# Mutating a minibinder against a Sphingopyxis barrel domain protein

The target is the conserved barrel domain protein from Sphingopyxis sp. EG6: MASGEVRADVQSDGPSIEEIGDVFGLPRRGPARIVHALAQTGGEVIPDTELCALIGCSMPTLKVYTSEARTALHDLGIKGGINRERGRGYYMRRNAIPSLIQLCATARRGRGTYR

The starting binder has 79 residues: MDKEIKKKIKKMLDKADEVFEKAGGKRYRRGKKGKYDKNFKEFLKLVVKLIQVANNQDSPSSEEVEKLLEKIEEIIEKL

This is the structural model for those sequences.
Amino acid sequence: MASGEVRADVQSDGPSIEEIGDVFGLPRRGPARIVHALAQTGGEVIPDTELCALIGCSMPTLKVYTSEARTALHDLGIKGGINRERGRGYYMRRNAIPSLIQLCATARRGRGTYR
Amino acid sequence: MDKEIKKKIKKMLDKADEVFEKAGGKRYRRGKKGKYDKNFKEFLKLVVKLIQVANNQDSPSSEEVEKLLEKIEEIIEKL
């Protein structure tokens, strides 16, 4: 999170949707996409409607997907991974993001050295 | 946190990287993609704890860290 914003730093070390699904046992793409999106915002709330549009799902389906993702992250000890801000949307706590990134980076090794 | 303990944490995280890379399909219950083998799941849970300690998200005593490191070595032997 150099400069506080964004994007290139996360892409350089951030996990893909596929890596998240593999590491956390999320076979459906929707839940893994939610985890990815929340981690990329650096802890900002993403509104319910925006998540639905991003994933291509209904509001009831969003509730199912967030529940699955929260359970999967919590199962491996990452608390605060999927949080509801009532009346607004969902967010990942900032202190959960490094745990997510580092665990997925550990799983990514295979092509070369990575720090 | 003690400098020696920090070195042990770093060394164990490096070892965990190697274990994860070498595990391949052994991470999962046979024929059950997406369902971790019981021992491998425990390994991951302990690694997450170690990551959290390394990131100052938890402040365990040196004794608690040594026990965590011992648990990780024990579970690695079962993989």

The site is mostly helical. Binder helix 1 lies against target T106, A107, R109 and G110. The following loop reaches target D22 and V23, while helix 2 covers the target's hydrophobic L76 and L103, bordered by polar D75 and Q102. All structures here are predicted, and every binding outcome is computed from them rather than measured.

Each design modifies the current lead, meaning the best design so far, initially the starting binder. Mutations always refer to the binder.

## Y28A/Y36F/Q57M

Y28A/Y36F/Q57M is expected to be a weaker binder. In the lead, Y28 hydrogen-bonds to target D22, Y36 to the D22 and V23 backbone, and Q57 to target N95 and S99. All three replacements remove polar groups, which may explain the loss, but the mutant cannot be placed reliably on the target.

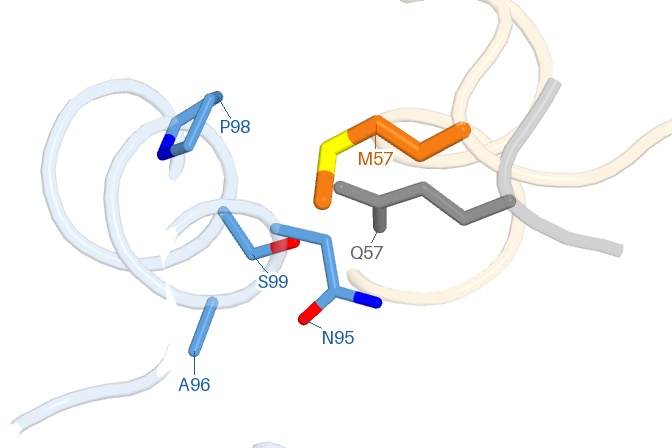
Q57M near target N95, A96, P98 and S99, with the old side chain gray, the new one orange and target residues blue. The close-ups each come from a single predicted structure, whose polar contacts are dashed; the discussion ignores those that don't recur across predictions.

## K10H/Y28F

The modelled interaction gets weaker with K10H/Y28F. Binder K10 has no consistent partner, whereas Y28 hydrogen-bonds to target D22. Phenylalanine's lack of a hydroxyl is a plausible cause, though the mutant's binding geometry is uncertain and K10H could contribute.

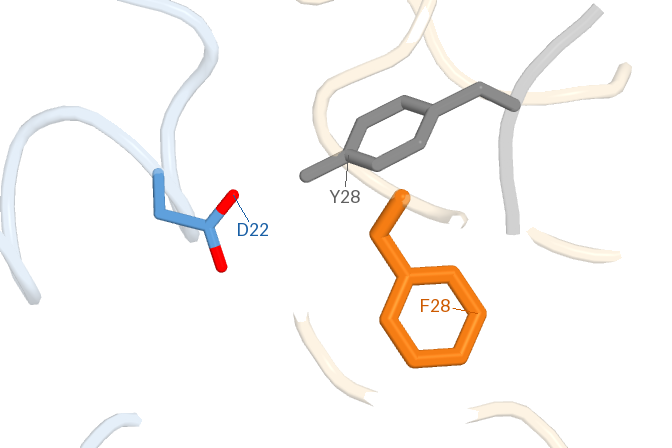
Y28F beside target D22, with the variant laid onto the earlier design's pose.

## F20L/R27E

F20L/R27E underperforms in silico. Leucine shrinks the side chain resting on target A107, and glutamate puts a negative charge where R27 forms a salt bridge with target D22. Poorer packing and charge repulsion are both possible, but there is no dependable model of this complex to check.

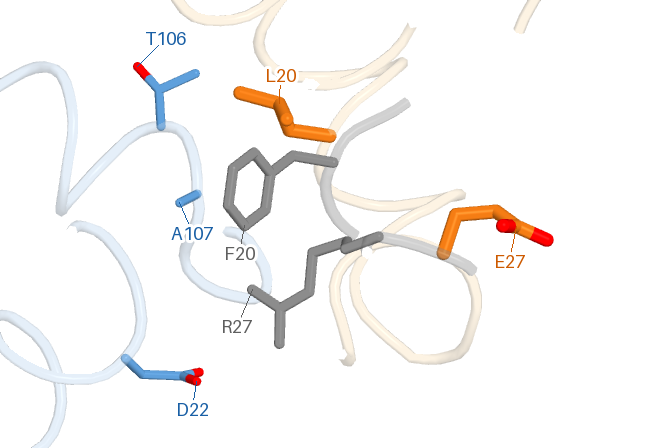
F20L/R27E with target D22, T106 and A107.

## G34T/Q52S

The calculation disfavors G34T/Q52S. Binder G34 grazes target G25, and Q52 hydrogen-bonds to the target G77 backbone. Threonine may restrict the loop, and serine may be too short to replace glutamine, although the mutant's position on the target is unresolved.

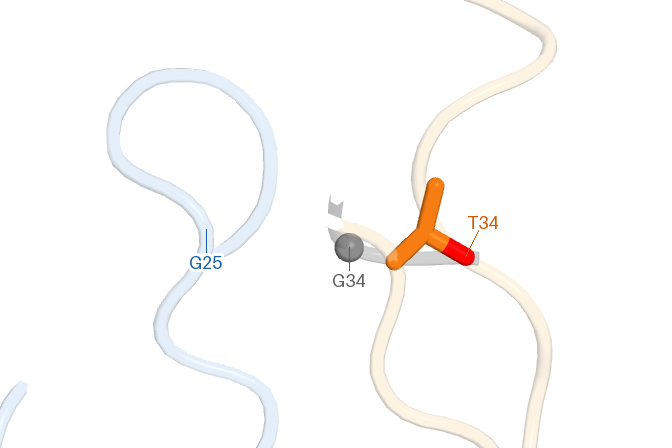
G34T beside target G25.

## D17A/I51Y

D17A/I51Y is expected to be a much stronger binder and becomes the current lead. A17 gives up aspartate's hydrogen bond to target T106 and salt bridge to R109, but still touches R109, which now pairs with binder D14. On helix 2, I51 contacts target Q102 and L103; Y51 instead lies against S99 and Q102 and hydrogen-bonds to T106.

Both of D17's polar partners thus find replacements, which may explain why it is dispensable. Neither mutation can be credited alone.

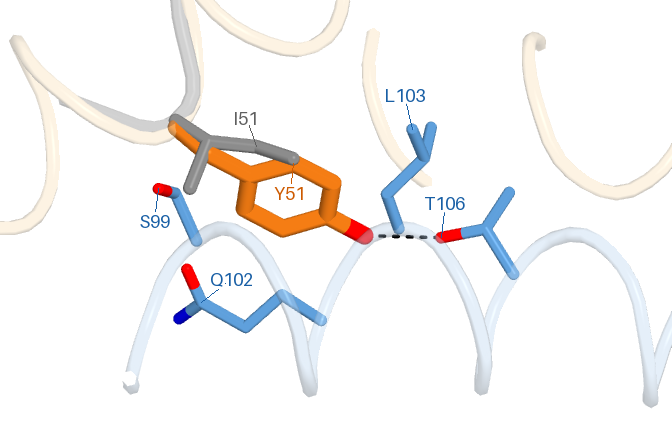
I51Y with target S99, Q102, L103 and T106.

## A17H/Y28H/K33L

With A17H/Y28H/K33L, the modelled interaction weakens. H17 trades alanine's contact with target R109 for contact with T106, including a backbone hydrogen bond, and binder D14 loses its salt bridge. H28 loses a faint contact with target D22, while L33 reaches target P27. The new contacts apparently fail to offset the losses.

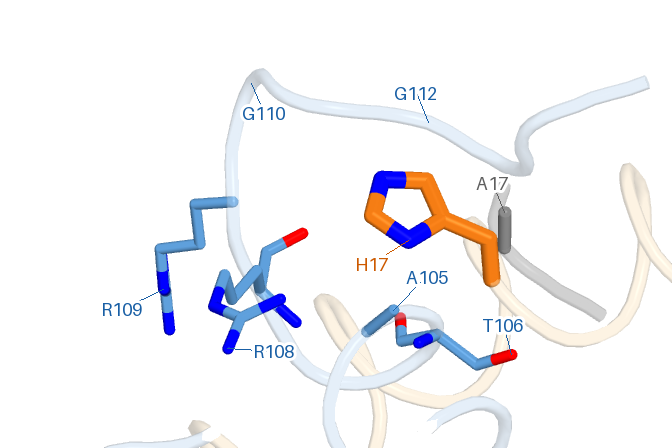
A17H among target residues including T106, R109 and G110.

## A17E/K33R

A17E/K33R is disfavored by the calculation. E17 touches target T106 and forms a salt bridge with R109, but binder D14 again loses its own. Position 33 has no steady partner before or after. Taken with A17H, this suggests that a small residue at 17 leaves R109 available to D14.

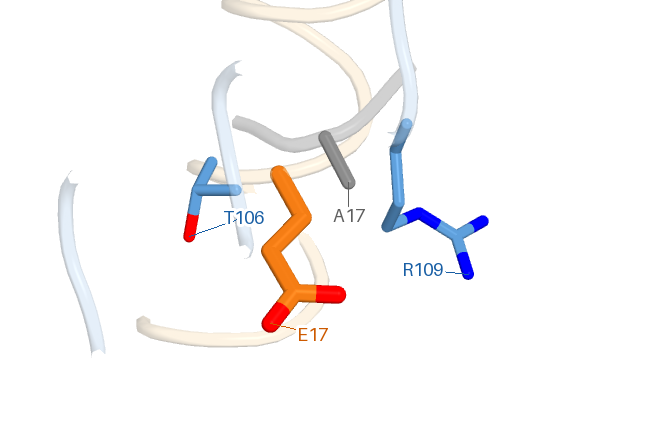
A17E with target T106 and R109.

## F20M/E21G

F20M/E21G outperforms the lead by a wide margin in silico and replaces it. M20 keeps phenylalanine's contacts with target T106 and A107. Where E21 rests on target G110, G21 only brushes G110, R111 and Y114, and a backbone hydrogen bond appears between binder L13 and target R109. Flexible methionine and tiny glycine may together let helix 1 settle closer.

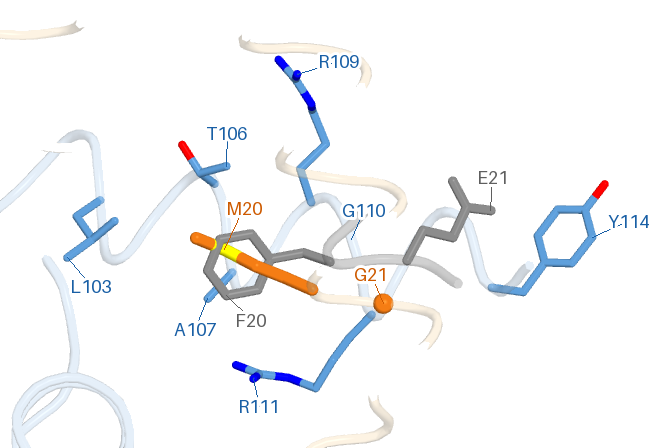
F20M/E21G with target residues including T106, A107, G110 and Y114.

## L44I/V48Y/Y51T

The modelled interaction gets much weaker with L44I/V48Y/Y51T. I44 still meets target L76, and Y48 adds target S99 to valine's partners, I78 and L103. T51 keeps target S99 and Q102 but loses the hydrogen bond to T106.

Binder E18 gains contact with target Y114, but binder Y36 and Q52 lose hydrogen bonds to the target backbone. A bulky residue at 48 may shift the interface, while threonine appears to lack the reach needed at 51.

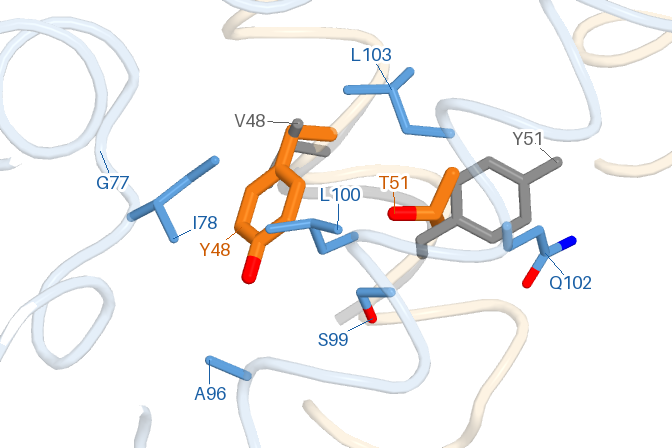
V48Y/Y51T with target residues including I78, S99, Q102 and L103.

## K22N/Y28N/K45R

K22N/Y28N/K45R leaves predicted binding about the same, so the lead stays. Position 22 remains unengaged, and R45 touches target L76 as lysine does. N28 loses tyrosine's contact with target V23, and binder Y36 releases target G25. These loop contacts seem expendable in this background.

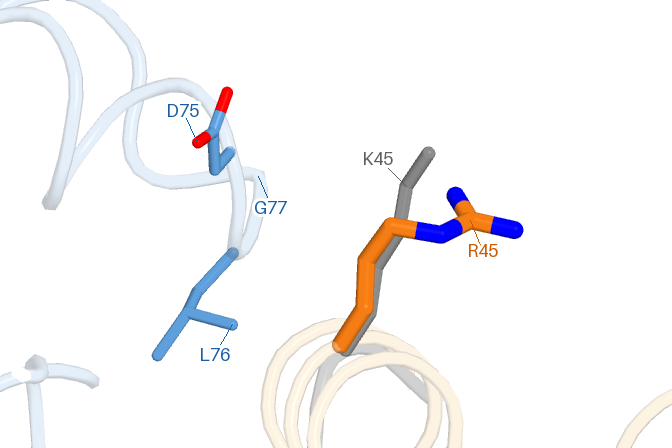
K45R with target D75, L76 and G77.

## K22R/K26L/A54Q

The calculation favors K22R/K26L/A54Q, making it the current lead. None of the original residues has a steady partner. Now L26 rests against target V23, a natural hydrophobic pairing, while R22 skims target Y114 and Q54 skims target Q102. Unmutated binder R30 also gains a salt bridge and backbone hydrogen bond with target D22, although Y36 lets go of target G25. Part of the benefit may therefore come from loop rearrangement.

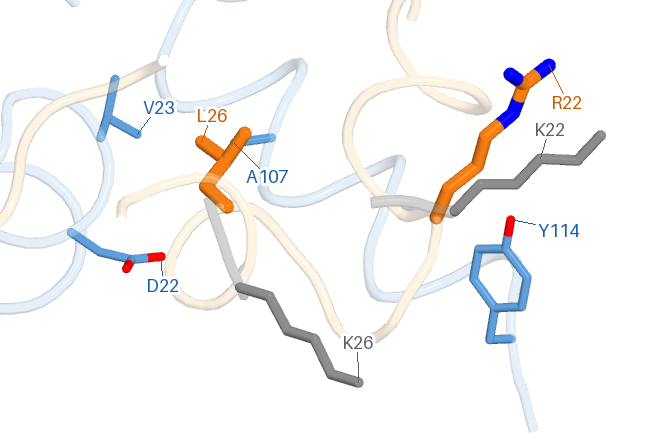
K26L and K22R with target D22, V23, A107 and Y114, with the old binder laid onto the new pose.

## E18V/E63K

E18V/E63K performs about as well as the lead in silico and is not kept. Binder position 18 exchanges a glancing contact with target Y114 for one with T113. Position 63, on helix 3, stays out of the interface, consistent with a tolerated charge reversal.

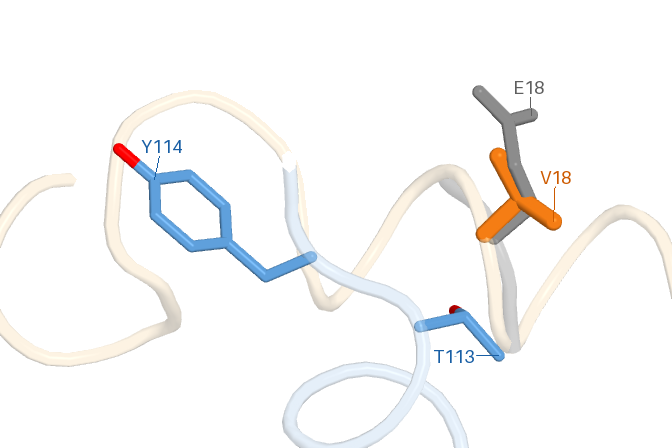
E18V near target T113 and Y114.

## E18V/K38R

The modelled interaction is essentially unchanged by E18V/K38R, and the lead stands. V18 loses the faint contact with target Y114, and neither residue at 38 engages the target. Binder Y51 slips off target S99 without evident cost.

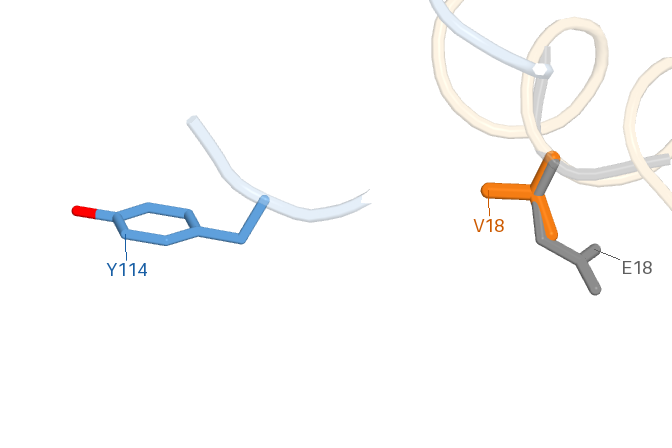
E18V near target Y114.

## E18K/R27H/N55F

E18K/R27H/N55F is expected to bind more weakly. F55 replaces a hydrogen bond to target Q102 with packing against P98 and Q102. K18 and H27 lose their predecessors' marginal contacts. In the loop, Y28 gains contact with target D22, but L26 leaves target V23 and R30 loses its packing and backbone hydrogen bond with D22. Either the loop changes or the lost bond at 55 could be responsible.

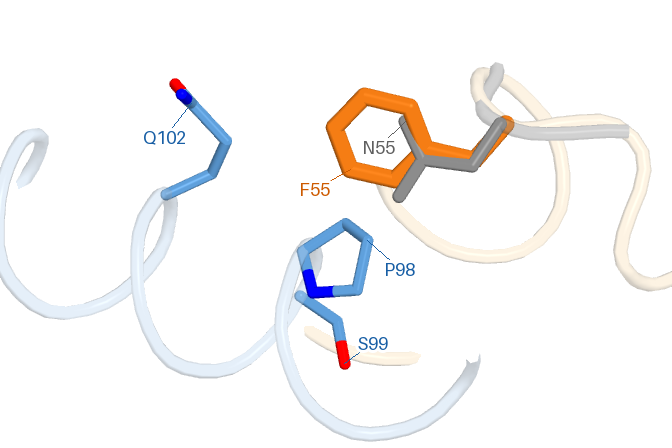
N55F with target P98, S99 and Q102.

## M20F/K41F/V48S

M20F/K41F/V48S underperforms badly in silico. F20 lacks the contact M20 now makes with target L103. F41 touches target D75 and L76 but cannot form lysine's salt bridge to D75. S48 leaves target I78 and L103 for L76, hydrogen-bonding to its backbone.

Binder Y51 and N55 gain packing, but A17 loses target T106 and R30 loses its salt bridge. Lost hydrophobic cover and lost charge pairing may both contribute.

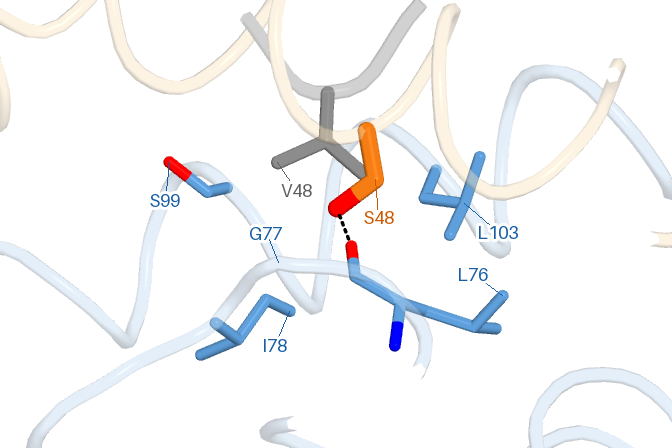
V48S with target L76, G77, I78, S99 and L103.

## D14W/K45F/V48N

The calculation disfavors D14W/K45F/V48N. W14 lies against target R109 without a salt bridge, and F45 keeps target L76 while trading D75 for G77. N48 retains target L103, loses I78, and hydrogen-bonds to S99 and the L76 and G77 backbone. Binder M20, Y51 and Q57 each lose some packing. Burying a polar group means stripping away its water, a cost these new hydrogen bonds may not repay.

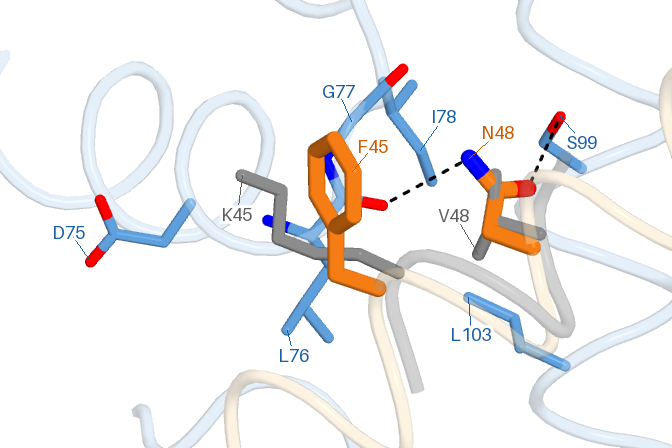
V48N and K45F with target residues including L76, G77, I78 and L103.

## The resulting binder

The best design overall carries D17A/I51Y, F20M/E21G and K22R/K26L/A54Q. Its interface is confidently predicted, and it is expected to bind far more strongly than the start.

Its sequence is: MDKEIKKKIKKMLDKAAEVMGRAGGLRYRRGKKGKYDKNFKEFLKLVVKLYQVQNNQDSPSSEEVEKLLEKIEEIIEKL

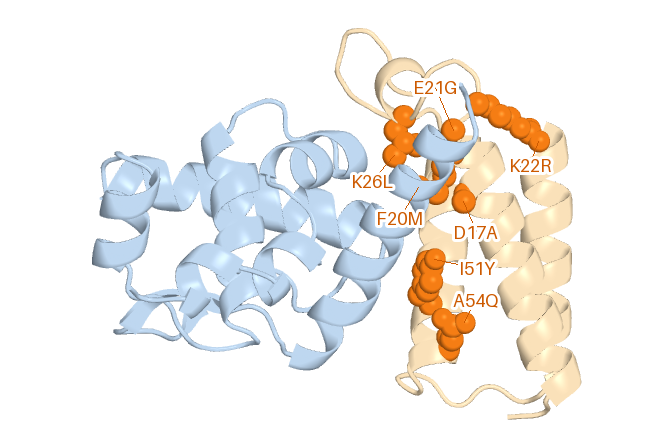
The whole final complex, with the target pale blue, the binder pale orange and side chains that differ from the start as orange spheres.

## What this target wants from a binder

The predictions favor a hydrophobic center, with binder M20, L44, V47 and V48 covering target L76, I78 and L103, and L26 meeting target V23. Small residues at 17 and 21 appear to suit helix 1, while tyrosine at 51 combines packing with a hydrogen bond to target T106.

Around this center, they favor complementary charges: binder D14, R30 and K41 facing target R109, D22 and D75, respectively. Binder Y36, Q52, N55 and Q57 supply hydrogen bonds, whereas positions 38 and 63 appear tolerant.

Because mutations come in groups, the cautions are inferences. The calculations argue against larger residues at 17, bulky or polar replacements for V48, shortening Y51, and trading the rim's salt bridges and hydrogen bonds for aromatic packing.